Mutational analysis of a minibinder designed against a bacterial HD domain-containing protein

The target was an HD domain-containing protein from bacteria. The chosen site poses a mixed chemical problem: greasy and aromatic residues (F35, A39, F153, L156, L162) lie among acids (D108, E113, D114, E159), so a binder must bury nonpolar surface and also answer negative charge. The starting design was a 72-residue minibinder that met the site mainly with helix 1, helped by Y63 and L70 of helix 3. Structures and binding effects alike were predicted in silico; nothing was measured.

Target sequence: MQVLEFIARKFSELGDQTYGEQVTQRQHALQSAYFAEQAGAGDAMIAACFLHDFGHLITGKEESIAEQGIDAQHEELGARFLARHFPPEIVEPGRLHVAAKRYLCATDAAYYEDLSPASLQSLQLQGGAMSTAEIADFESGPFFQAAIELRRFDDLGKEPDLETPPVEYYLAKLPPFLREKA
Starting design: MSSRYRPSRAFQRILMRKAIRRLRRRIERLARSGTASPEELRALIRLYRSLKRMFRNGNYMTYREYLEFLSQ

The predicted pose of the binder on its target:
């Protein structure tokens, strides 16, 4: 329960930051979850999408070009916090969503061609398109499919005029996934 | 699944817009590189025109159709 209150507070206090995007962090989280829901994804994927960028709300860093190297760590910082409270199916797709970008850039030429100049710069700071060895390792992981699925919703969830359910709606989906406390 | 899984027209419109843009860029890339046959380019241009016509008429893409499009 305290973690859900913490999450709600972070969205309330820092969710209006844009980090150089056309949408706020709150809108991005809501839209990612909403698109997963609209696509018929299960509640675990919806929750993973809702939480995937939570690292930005913990660190408070800009998503500008100047902070792209720091953004390469947001998925790990967020995942470390969330793993204290949620199981791997909620946490790992988000931890891996930058790796999923690198994978798609290596395996889907149209995906790479669609990157903005800022996204291309961040890709290079994050290690670039995956090597053959990295592709094989990523594909062998238990959350490979979920990471790719989440990445597609992340890429879609940047619509300035889209209405979604509010934060409280997606928070209400989280209690069944909370890890038991001692 | 519950009976509440009705994708909004806004969602489907966004999917269609992204598919059209991706196809346009693919056509431009293949034309620039010269690696596609004239028959392949003509087929892609026909598909592009068909998608634009559907978009203009409000006949949008489902998520399943979008995933199929991405797999091409």
């Amino acid at each position: 329960m305290q973690v859900l209150e913490f999450i709600a507070r972070k969205f309330s206090e820092l969710g209006d930051q844009t980090y150089g995007e056309q949408v706020t962090q709150r809108q991005h989280a809501l839209q990612s979850a909403y698109f997963a829901e609209q696509a018929g994804a299960g509640d675990a994927m919806i929750a993973a999408c809702f939480l995937h960028d939570f690292g930005h709300l913990i660190t408070g860093k800009e998503e500008s070009i100047a902070e792209q190297g720091i953004d390469a760590q947001h998925e790990e910082l967020g995942a470390r916090f969330l793993a204290r409270h949620f199981p791997p199916e909620i946490v790992e797709p988000g931890r891996l969503h930058v790796a999923a970008k690198r994978y798609l850039c290596a395996t889907d030429a149209a995906y790479y061609e669609d990157l903005s100049p800022a996204s291309l710069q961040s890709l290079q700071l994050q290690g670039g398109a995956m090597s053959t060895a990295e592709i094989a390792d990523f594909e062998s992981g238990p959350f490979f499919q979920a990471a790719i699925e989440l990445r597609r919703f992340d890429d879609l969830g940047k619509e300035p005029d889209l209405e979604t359910p509010p934060v409280e709606y997606y928070l209400a989906k989280l209690p069944p996934f909370l890890r038991e406390k001692a | 699944m519950s009976s509440r899984y009705r994708p909004s027209r806004a969602f489907q419109r966004i999917l269609m817009r992204k598919a059209i843009r991706r196809l346009r860029r693919r056509i431009e890339r293949l034309a620039r590189s010269g690696t596609a046959s004239p028959e392949e380019l003509r087929a892609l241009i026909r598909l592009y025109r068909s998608l634009k016509r559907m978009f203009r008429n409000g006949n949008y893409m489902t998520y399943r159709e979008y995933l199929e499009f991405l797999s091409q």

1. Mutant R6V/K18P, with both mutations in helix 1, scored far below the starting design, which remained the current lead. In the lead, K18 lay against target L156 and R6 only grazed Q38. The mutant gave no reliable pose, so its contacts could not be read. Proline cannot supply the backbone hydrogen bond that a helix normally uses, which probably made K18P disruptive, although R6V was not tested apart from it.

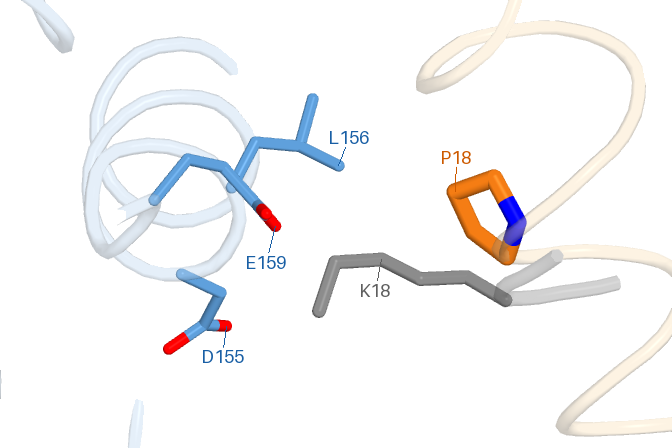
Close-up of K18P laid onto the earlier design's pose, with the old side chain in gray, the new one in orange and target residues D155, L156 and E159 in blue. In every panel, a dashed line is a polar contact in that particular model; the description keeps to bonds found in a majority of the models.

2. Mutant A10R/K18H scored above the starting design and became the current lead. Both positions are in helix 1. A10 had made only slight contact with target L162, whereas R10 packed against it. H18 kept the contact of K18 with L156 and added a hydrogen bond to E159. The hydrogen bond from S8 to Y34 disappeared. The new contacts may have outweighed that loss, but the two mutations were not separated.

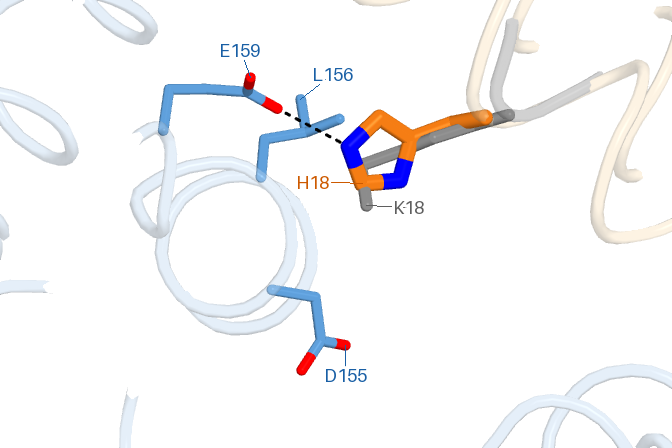
Close-up of K18H with target residues D155, L156 and E159.

3. Mutant R25H/L70W was far inferior to the current lead by the score, and the lead was kept. In helix 1, R25 had formed a salt bridge with target D114; H25 only brushed E113 and D114. In helix 3, L70 had packed on R152, but W70 left it for a faint contact with D114. Histidine is mostly uncharged at neutral pH, so a weakened charge pairing probably contributed, alongside the lost L70 contact.

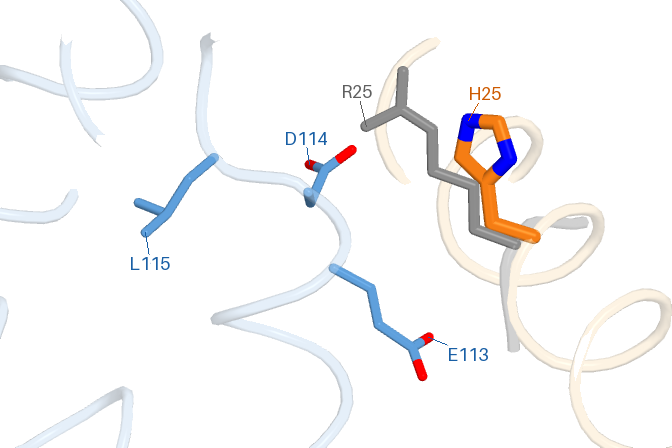
Close-up of R25H with target residues E113, D114 and L115.

4. Mutant F11L/R25N, altered twice in helix 1, fell far below the current lead in score and was not carried forward. F11 had packed on target F35, Q38 and A39; L11 held the first two but not A39. N25 lost the salt bridge to D114, and the neighboring S8 lost its hydrogen bonds to Q38. Asparagine carries no charge to pair with an acid, a likely part of the drop, but the share due to F11L is unknown.

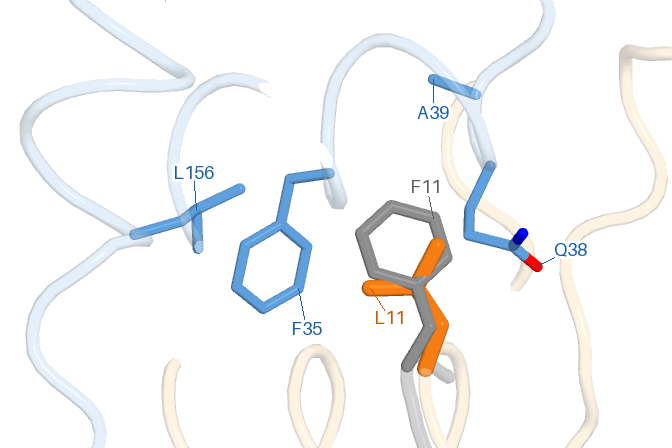
Close-up of F11L with target residues F35, Q38, A39 and L156.

5. Mutant R17K/L70G scored below the current lead, which stayed in place. In helix 1, K17 preserved the salt bridge that R17 had made with target E159. In helix 3, G70 gave up the packing of L70 on R152 and merely touched D108, while R22 gained a contact with D114. With the charge at 17 intact, the missing side chain at 70 is the likelier cause, though this remains an inference.

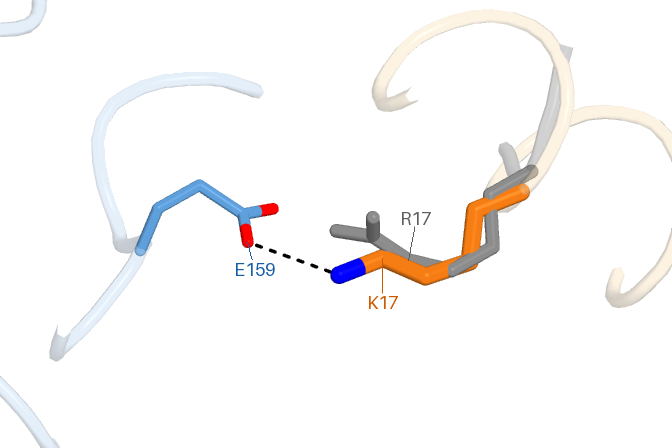
Close-up of R17K with target residue E159.

6. Mutant P7A/S8Q was superior to the current lead by the score and replaced it. Both residues are near the start of helix 1. A7, like P7, touched target Q38 only lightly, with a further light touch on Y34. S8 had bonded to Q38 partly through its own backbone; Q8 instead used its side chain to reach the backbone of Q38, and kept a second hydrogen bond to that residue. The longer amide side chain may suit Q38 better, but P7A could also have helped.

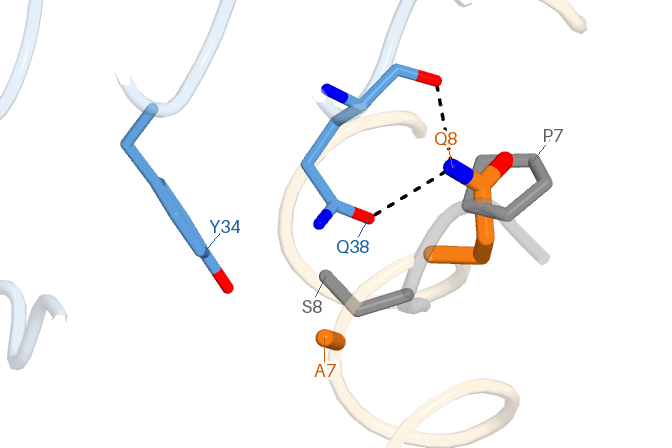
Close-up of S8Q and P7A with target residues Y34 and Q38.

7. Mutant R25K/S33D scored about level with the current lead, so the lead was retained. Both residues belong to helix 1. K25 reproduced what R25 had done, a salt bridge with target D114 and a hydrogen bond to the backbone of E113, and also packed on E113. Residue 33 had no steady target contact in either form. The conserved positive charge at 25 plausibly explains the small effect.

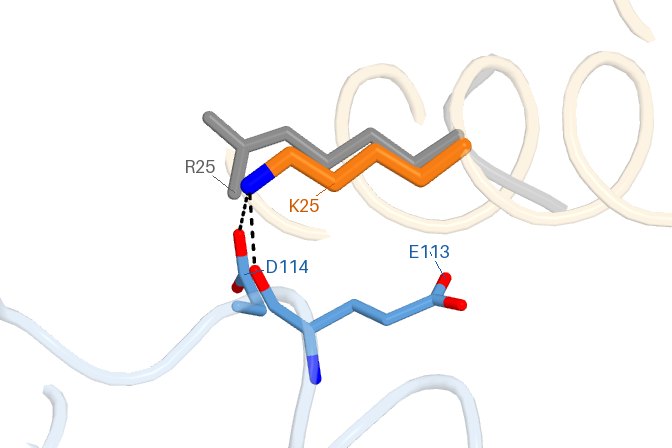
Close-up of R25K with target residues E113 and D114.

8. Mutant R13E/R25K again matched the current lead closely, and the lead did not change. In helix 1, K25 kept the salt bridge to target D114 but this time not the hydrogen bond to the backbone of E113. Position 13 had no steady contact with the target before or after its charge was reversed. The result suggests that the charge pairing at 25 matters more than the extra hydrogen bond.

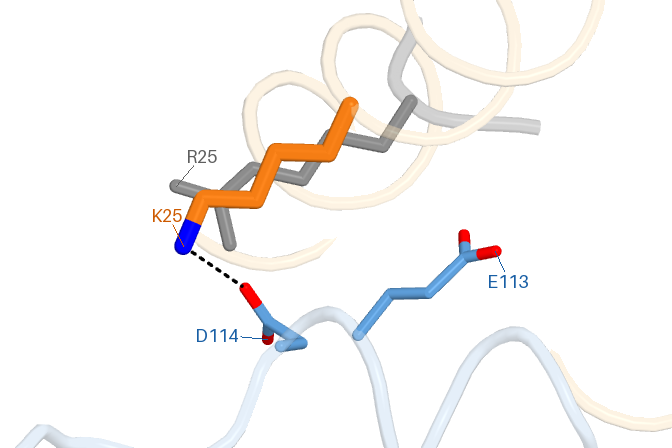
Close-up of R25K, from the mutant that also carried R13E, with target residues E113 and D114.

9. Mutant R22Q/L70F scored far below the current lead and was set aside. R22, in helix 1, had paired with target D108 and packed on A110; Q22 lost both contacts and leaned on D114. In helix 3, F70 traded the packing of L70 on R152 for a slight touch on D108. Glutamine is neutral, so it could not replace the salt bridge, but the two losses came together.

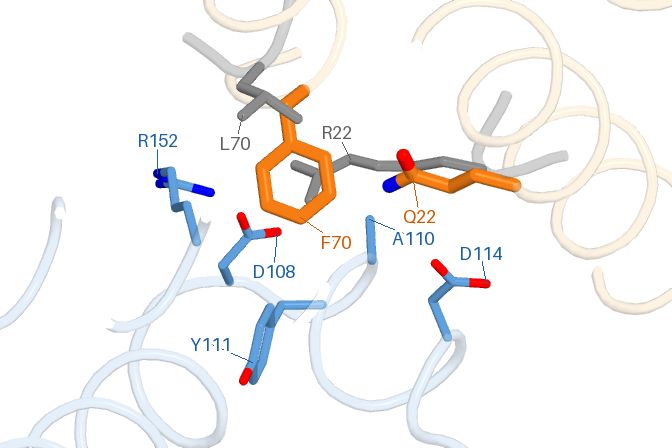
Close-up of R22Q and L70F with target residues D108, A110, Y111, D114 and R152.

10. Mutant R29L/L67V was nearly equal to the current lead by the score, and the lead stood. R29, late in helix 1, had formed a salt bridge with target E113; L29 packed on A109 instead. R21 gained a contact with D114 and R22 one with Y111. L67, in helix 3, had no steady contact, and neither did V67. New nonpolar packing may have offset the lost charge pair.

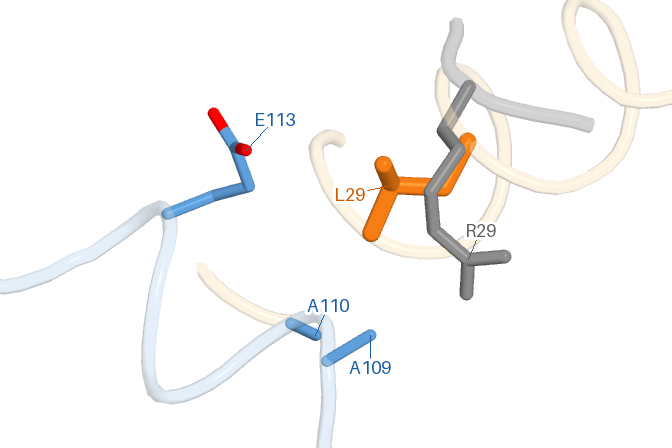
Close-up of R29L with target residues A109, A110 and E113.

11. Mutant Q8T/L70D was greatly inferior to the current lead by the score, and the lead was kept. In helix 1, T8 lost both hydrogen bonds that Q8 had made to target Q38. In helix 3, D70 had only weak contact with R152 and D108, where L70 had packed on R152. Threonine is shorter than glutamine, which may explain the first loss; the contributions of the two mutations cannot be divided.

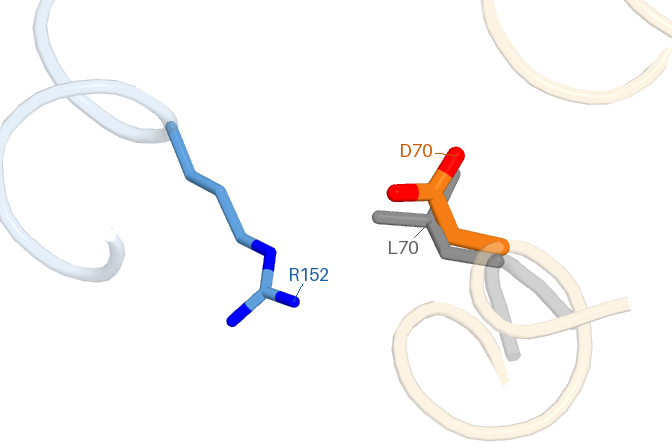
Close-up of L70D with target residue R152.

12. Mutant R10M/F11Y scored far below the current lead, which was unchanged. Both mutations lie in helix 1. M10 touched target L162 as lightly as R10 did in the lead. Y11 still packed on F35, Q38 and A39, and I14 gained packing on L162, but Q8 lost one hydrogen bond to Q38. These modest changes do not account for so large a drop.

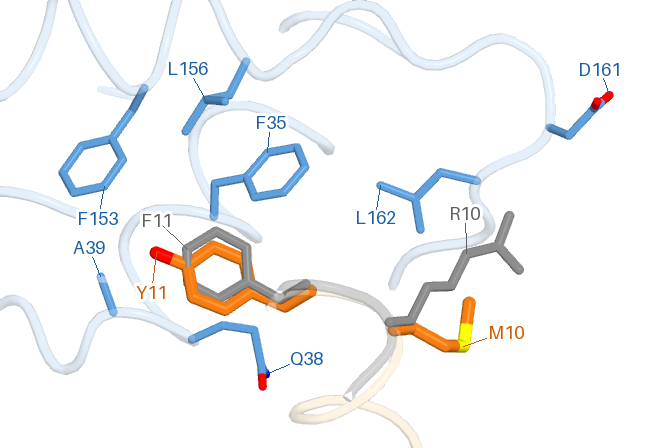
Close-up of F11Y and R10M with target residues F35, Q38, A39, F153, L156, D161 and L162.

13. Mutant A7V/L67E fell well short of the current lead in score and was dropped. In helix 1, V7 packed more fully on target Y34 and Q38 than A7 had. Position 67 of helix 3 still made no steady contact. R25 lost its hydrogen bond to the backbone of E113, but mutant R13E/R25K had lost the same bond at little cost. The contacts therefore leave the result unexplained.

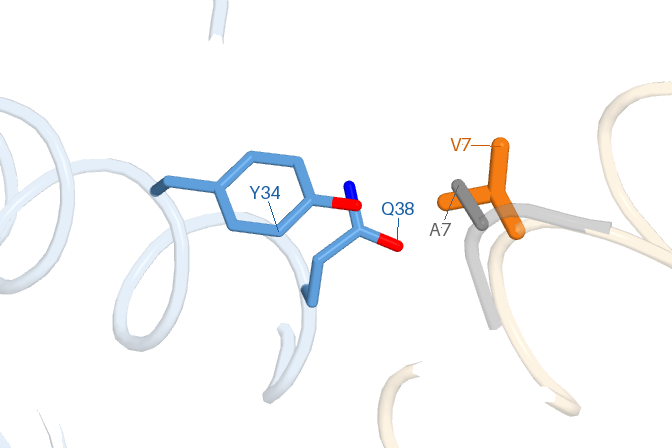
Close-up of A7V with target residues Y34 and Q38.

14. Mutant F11Y/L15I, with both mutations in helix 1, was far below the current lead by the score, and the lead remained. Y11 kept its packing on target F35 and Q38 and bonded to the backbone of Q38, but lost A39. Both Q8 hydrogen bonds to Q38 vanished. I15 only skimmed L156, on which L15 had packed, although I14 gained L162. The added hydroxyl of tyrosine may have disturbed the neighboring polar contacts.

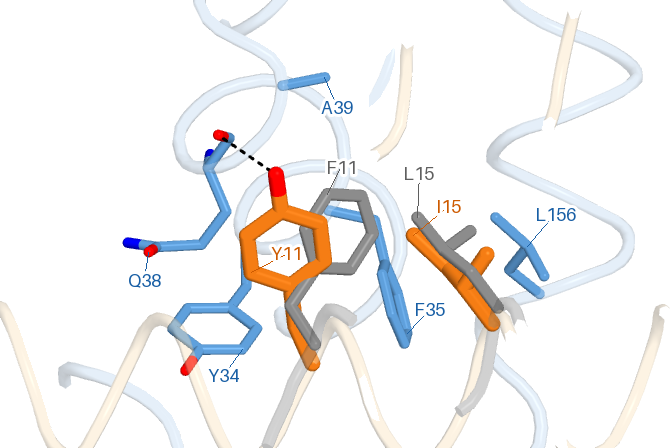
Close-up of F11Y and L15I with target residues Y34, F35, Q38, A39 and L156.

15. Mutant F11N/R29K scored far below the current lead and was not adopted. In the lead, these helix 1 residues packed on target F35, Q38 and A39 (F11) and paired with E113 (R29). No dependable pose was obtained for the mutant. Replacing an aromatic ring with a small polar amide probably removed needed nonpolar contact; R29K kept the charge and seems the less likely cause.

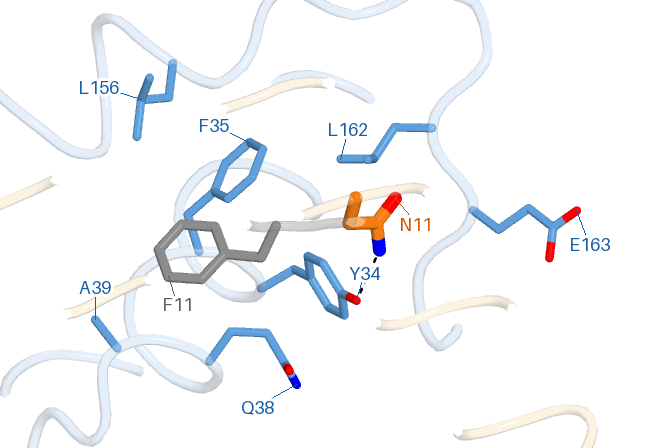
Close-up of F11N with target residues Y34, F35, Q38, A39, L156, L162 and E163.

16. Mutant L15M/L67F was far inferior to the current lead by the score, leaving the lead in place. L15, in helix 1, had packed on target L156, while L67, in helix 3, had made no steady contact. The mutant's pose was too uncertain to interpret. Methionine is also nonpolar, so polarity does not explain the drop, and either mutation could be responsible.

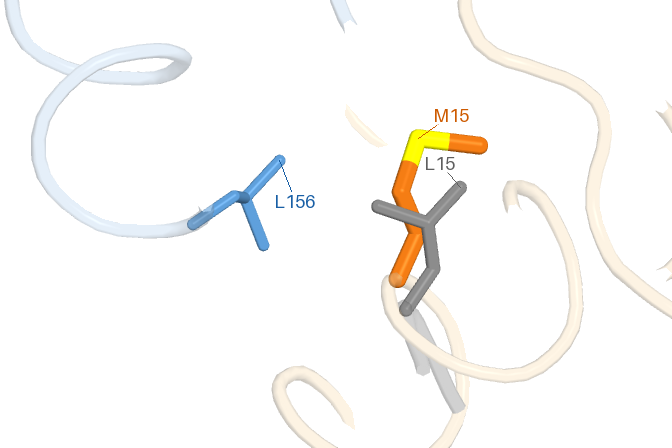
Close-up of L15M with target residue L156.

The best design overall was therefore the mutant from paragraph 6, which carries P7A, S8Q, A10R and K18H and scored far above the starting design.

Final design: MSSRYRAQRRFQRILMRHAIRRLRRRIERLARSGTASPEELRALIRLYRSLKRMFRNGNYMTYREYLEFLSQ

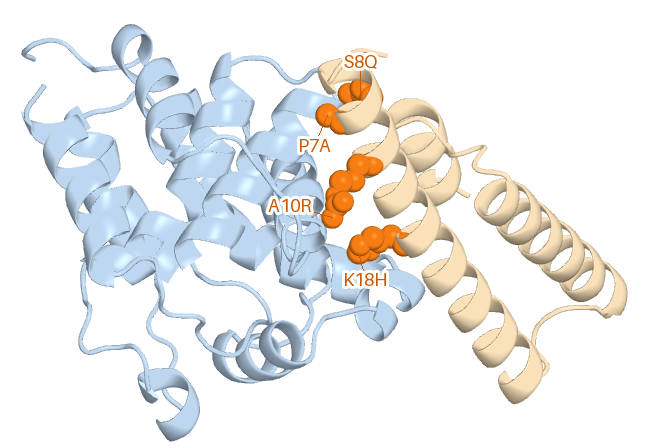
The whole final complex, with the target in pale blue, the binder in pale orange and the side chains that differ from the start as orange spheres.

What this target wants from a binder, as far as the predictions favor it, is a helix with a nonpolar stripe flanked by positive charge. At position 11, phenylalanine was favored against F35, Q38 and A39; leucine, tyrosine and asparagine all came with large drops, though always beside another mutation. Leucine at 15, facing L156, and leucine at 70, facing R152, were likewise never replaced without a loss, again only in pairs.

Position 25 should carry a positive charge for D114: lysine served about as well as arginine, while histidine and asparagine accompanied large losses. Arginine at 22, facing D108, is best kept, and 17 needs a positive charge for E159. Position 29 is more tolerant, since leucine was accepted there.

Glutamine at 8 is favored for its hydrogen bonds to Q38, and histidine at 18 for its contact with L156; its hydrogen bond to E159 was absent from the final model. The predictions advise against proline within helix 1, neutral side chains facing D108 or D114, and polar replacements at 11 or 70. Whether the final design binds in reality is unknown.